Case study: a helical minibinder against a TrmB-domain protein

The target is a protein containing the N-terminal domain of the transcription regulator TrmB.

Target sequence: MRFFLSENLCSKMQLDSLDKDELIRCLLGLNELEGKVLLFLLKNPNSKVIEISGSLGKHRTSIQKTLSQLINRGMIMRKAVNMRRGYNFVYYSISKEKIKENLLKDVETWSELVKERIMEW

Starting binder sequence: QNLIEMFMQMMENMVQQIFQILDEMARQIREAASKEEGKDAEEVIEEIIEKIQQILFQLMQQMMEMLENLLKQLDELFDELEEEDQ

The site is mostly helical, combining residues from the target's N-terminal region with the stretch from K96 to W121, and it mixes nonpolar and charged side chains. The binder has 86 residues and two helices, and its starting form cannot be placed on the target with confidence. All structures and effects here come from prediction, and no binding has been measured. Each mutant is compared with the parent, the best design up to that point.

1. E12→N + Q53→N + L71→M is a poorer predicted binder. Helix 1 loses a charge, while helix 2 receives a shorter amide and a more flexible nonpolar side chain. Neither parent nor mutant has a reliable placement, so contacts cannot explain the decline.

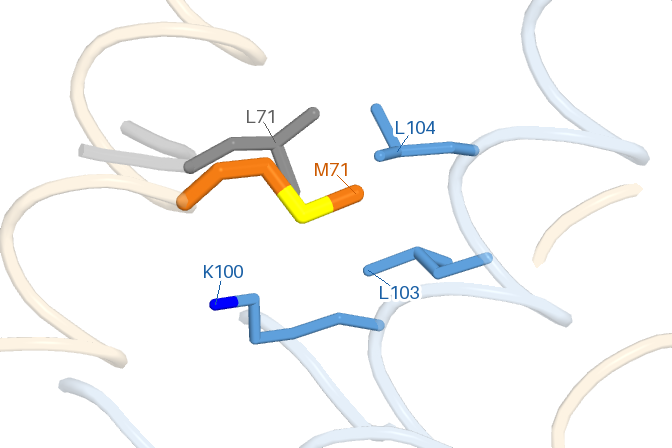
L71→M near target K100, L103 and L104, with the old side chain gray, the new one orange and target residues blue. Here and below, any dashes link polar atoms that lie close in one sampled model; the text counts only contacts that most of the models share.

2. L3→E is predicted to be damaging. A carboxylate replaces a leucine at the start of helix 1. This would be costly if the side chain had to be buried, but the binding geometry remains uncertain.

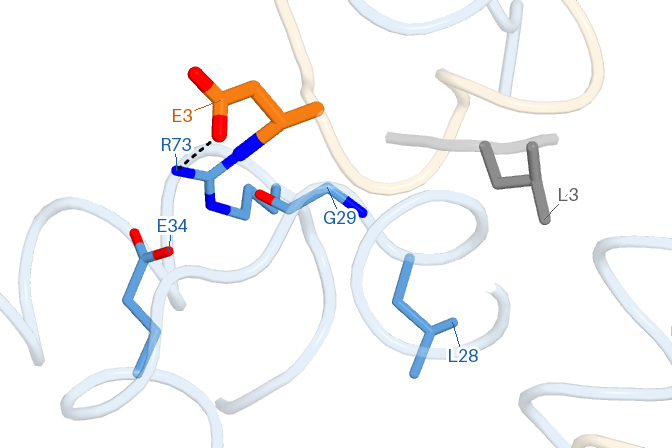
L3→E near target L28, G29, E34 and R73, with the old binder superimposed on the new pose.

3. With F78→E, predicted affinity is lower. Late in helix 2, an aromatic ring gives way to a charge. Lost nonpolar surface is a plausible cause, though no dependable contacts support it.

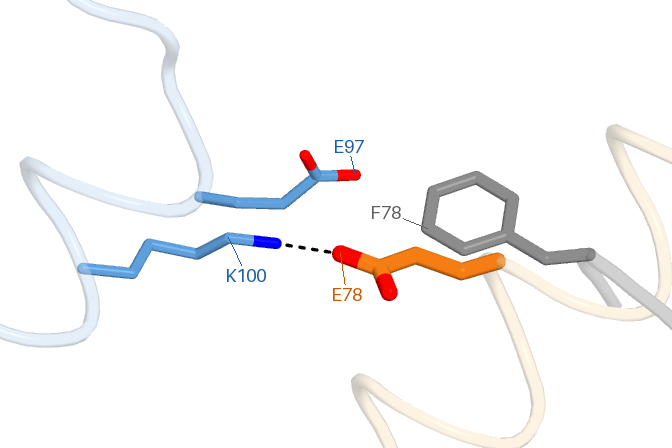
F78→E near target E97 and K100, with the old binder superimposed on the new pose.

4. F19→D + L71→K + F78→Y is predicted to bind more weakly. Each helix trades a hydrophobic residue for a charged one, and the ring at 78 gains a hydroxyl. The complex stays ill defined, and the three effects cannot be separated.

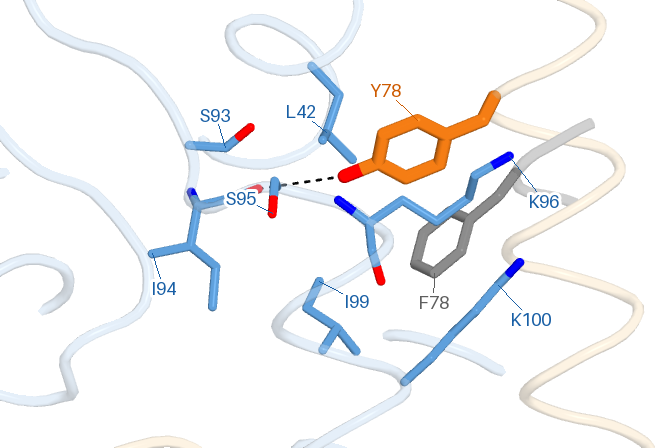
F78→Y near target L42, K96, I99 and K100.

5. The modelled interface deteriorates with L56→A + M66→Q + L81→E. All three substitutions reduce hydrophobic surface, two in helix 2 and one in the loop beyond it. That may matter, but there is no trustworthy pose in which to check.

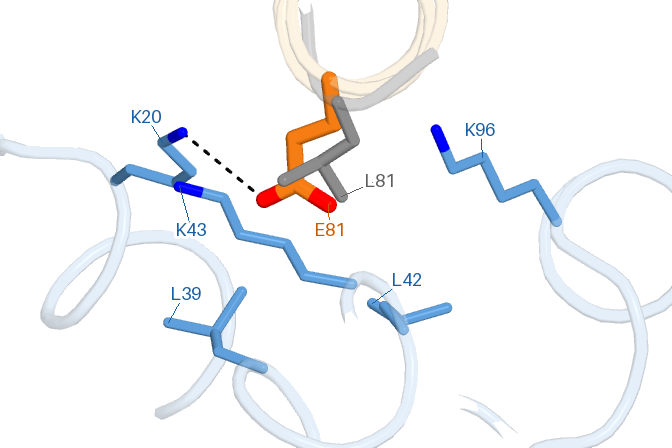
L81→E near target K20, L39, L42, K43 and K96.

6. L22→I + M60→D + F78→E is a poorer predicted binder. Helix 1 gains a β-branched residue and helix 2 two acids. Placement is still uncertain, although F78→E, already unfavorable alone, probably contributes.

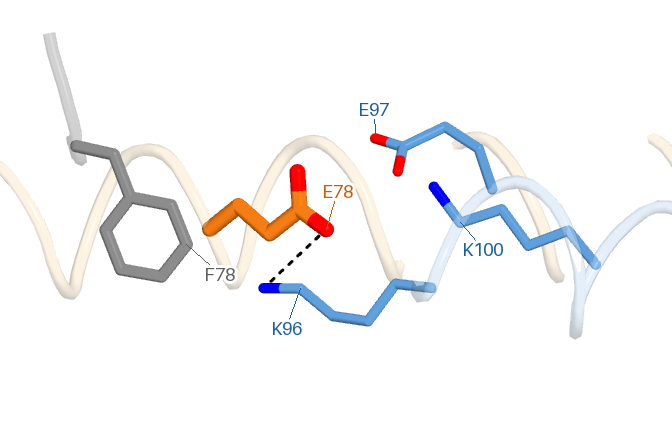
F78→E near target K96, E97 and K100, with the old binder superimposed on the new pose.

7. M66→W is predicted to be tolerated, with about the same result as the parent. The bulky indole in helix 2 does not settle the binder onto the target, and it is not kept.

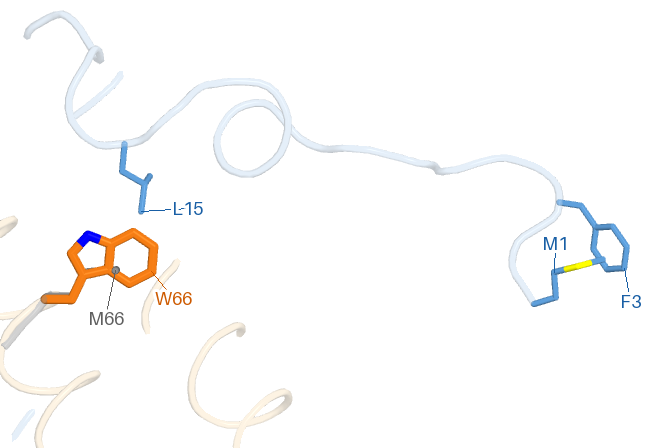
M66→W near target M1, F3 and L15.

8. Predicted affinity is lower with L74→Y. This helix 2 position becomes larger, aromatic and more polar. Without a credible pose, it is unclear which change matters.

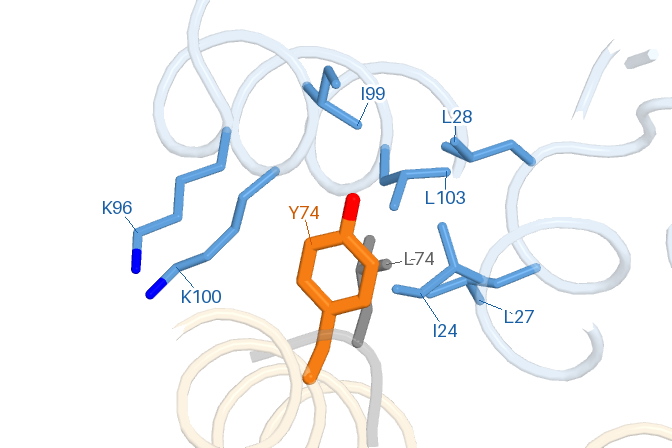
L74→Y near target I24, L27, L28, I99 and L103.

9. Q53→N alone is predicted to be damaging. The helix 2 side chain keeps its amide but loses a methylene. Asparagine's shorter reach or lower helix propensity could be responsible, here and in mutant 1, but no firm contacts decide the matter.

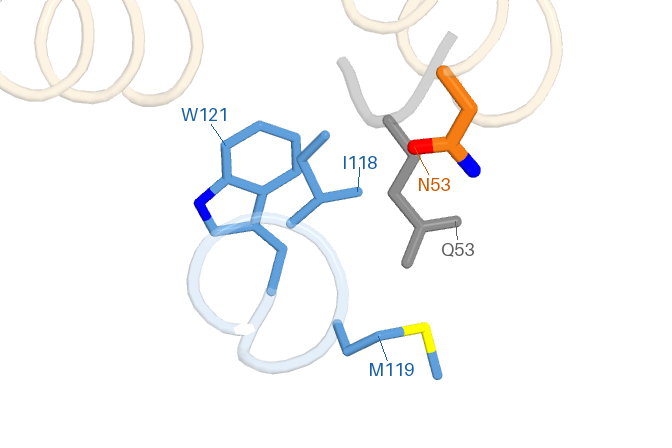
Q53→N near target I118, M119 and W121.

10. L70→W + L74→Q + E80→D is predicted to bind more weakly. Helix 2 takes a bulky ring and an amide in place of two leucines, along with a shorter acid. Docking remains unresolved, leaving the cause open.

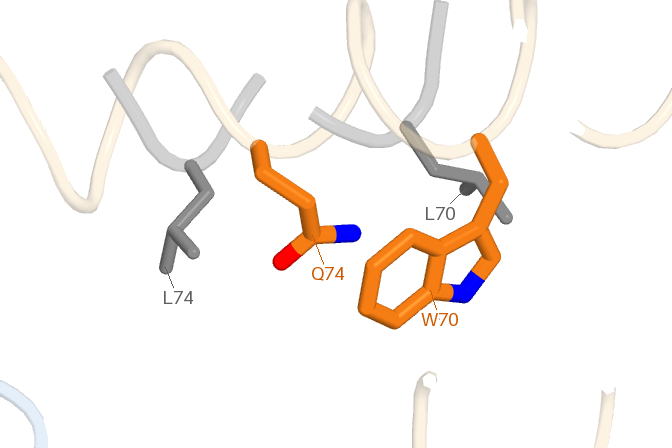
L70→W and L74→Q, with the old binder superimposed on the new pose and no target residue close enough to draw.

11. M64→V + L74→I + E80→M leaves predicted affinity essentially unchanged. Two helix 2 positions stay nonpolar and a third loses its charge, still without a defined complex. The starting design remains the parent.

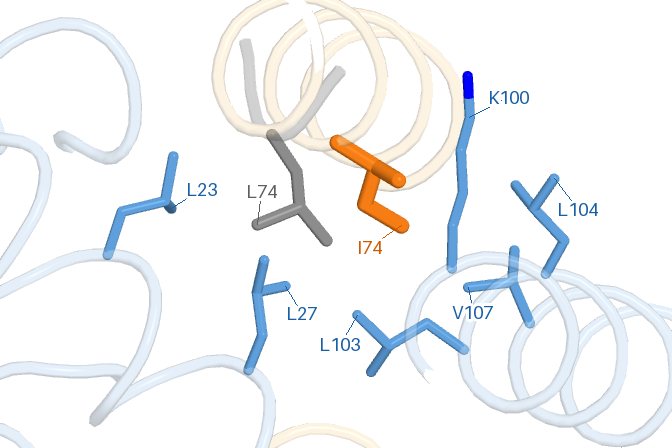
L74→I near target L23, L27, L103, L104 and V107.

12. The modelled interface improves with M6→Q. The binder now has a credible pose, in which Q6, early in helix 1, hydrogen bonds to N8 in a target loop. An amide can make this bond far more readily than methionine, and it may help to orient the helix. This mutant becomes the parent.

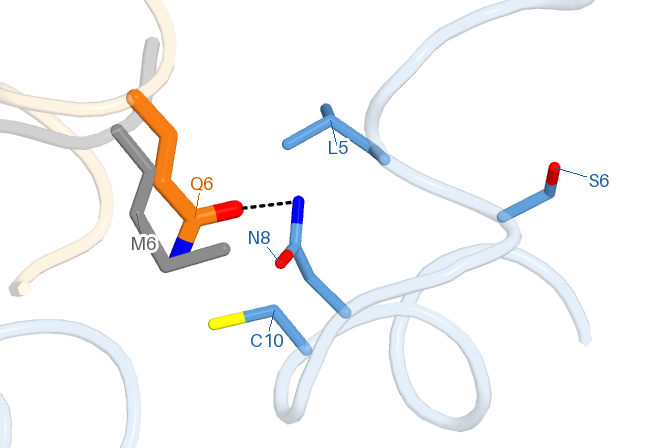
M6→Q near target L5, S6, N8 and C10.

13. M8→L + F57→Y + F78→W is a far poorer predicted binder. In the parent, M8 of helix 1 rests against target W110 and L113. In helix 2, F57 meets target K115, I118 and M119, and F78 lies against K96, I99 and K100. The substitutions look conservative, yet the mutant can no longer be placed reliably, which suggests that shape matters at one or more of these positions.

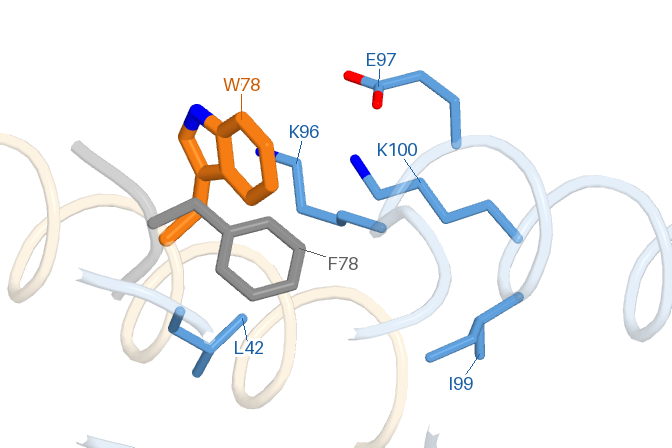
F78→W near target L42, K96, I99 and K100.

14. F78→W alone is predicted to be severely damaging. The defined pose is again lost, so this substitution could suffice to explain mutant 13. Phenylalanine plausibly suits the surface formed by target I99 and the aliphatic stems of K96 and K100. Glutamate, tyrosine and tryptophan each alter its shape and add polarity, and every mutant carrying one has fared worse.

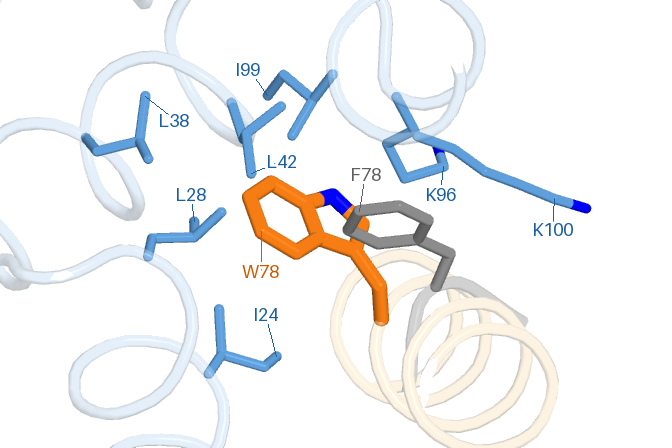
F78→W near target I24, L28, K96, I99 and K100.

15. With E12→N + I49→R + E83→P, predicted affinity is much higher. In helix 2, R49 keeps the contact that isoleucine made with target W121 and adds a hydrogen bond to its backbone, as suits a long side chain with a polar tip. In helix 1, N12 only grazes target R117, where E12 formed a salt bridge. Loop position 83 has no persistent target contact before or after. Elsewhere, binder F19 gains contact with target E120, and binder E84 loses its salt bridge to K43. A firmer hold around W121 may outweigh the lost ion pairs, but no single substitution can be credited. All three are carried forward.

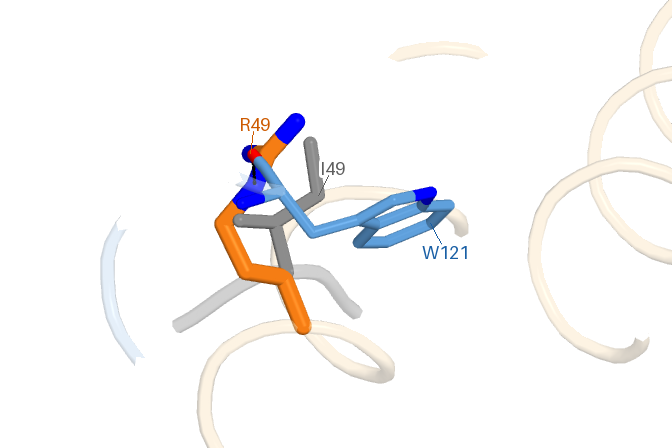
I49→R beside target W121.

16. M11→F + L22→M + L74→F is predicted to bind more weakly. In helix 1, F11 keeps target V114 but exchanges I118 for W110, while M22 preserves the contact with W121. In helix 2, F74 retains L27 but loses I24. Binder M8 gains contact with target V107, and N12 a hydrogen bond to W110. However, binder I4 loses D106, V107 and W110, and binder E5 approaches the like-charged D106. The new rings may displace helix 1, although the individual effects are not isolated. The parent stands.

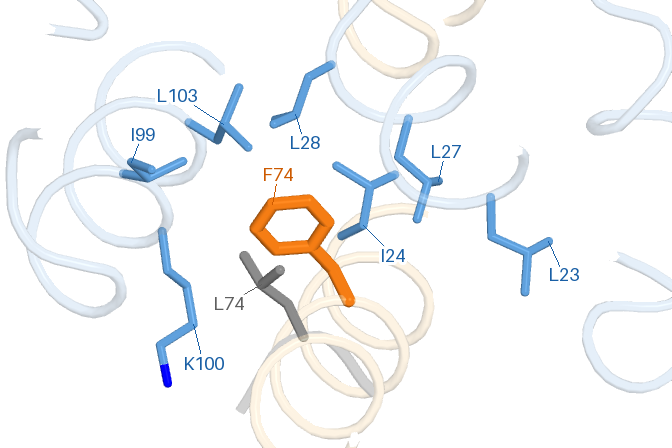
L74→F near target L23, I24, L27, I99 and L103.

The best design is mutant 15, which carries M6→Q + E12→N + I49→R + E83→P. It is a far better predicted binder than the start, with a confidently modelled interface.

Final binder sequence: QNLIEQFMQMMNNMVQQIFQILDEMARQIREAASKEEGKDAEEVIEEIREKIQQILFQLMQQMMEMLENLLKQLDELFDELEPEDQ

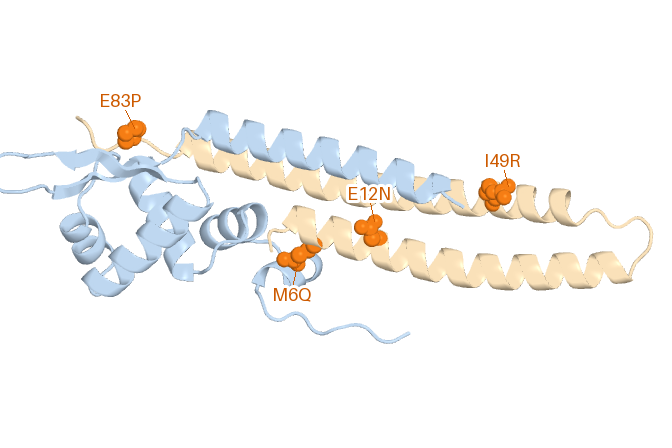
The final complex, with the target pale blue, the binder pale orange and side chains that differ from the start as orange spheres.

The predictions favor a long nonpolar face built from both helices. Binder I4, F7, M8, M11, M60, M63, M64 and L67 cover the target helix around V107, W110 and V114, and Q53, L56 and F57 extend the contact to I118. Binder L3, L70, L71 and L74 meet the patch around target L23, I24 and L27, with phenylalanine preferred at 78 against I99 and its neighboring lysines. Many of these positions were never varied alone, so their roles are inferred from the model.

Polar groups are favored at the margins. Binder D23 and R49 hydrogen bond to target W121, which is also flanked by F19, L22, A26 and I45. Binder D75 and E80 pair with target K100 and K20. Glutamine is preferred to methionine at 6, although its bond to N8 is not among the final contacts.

The predictions disfavor glutamate at 3 or 78, tryptophan at 78, asparagine at 53 and tyrosine at 74. More tentatively, they argue against charges or larger rings elsewhere in the nonpolar face, where methionine, aliphatic side chains and the existing phenylalanines appear to fit well.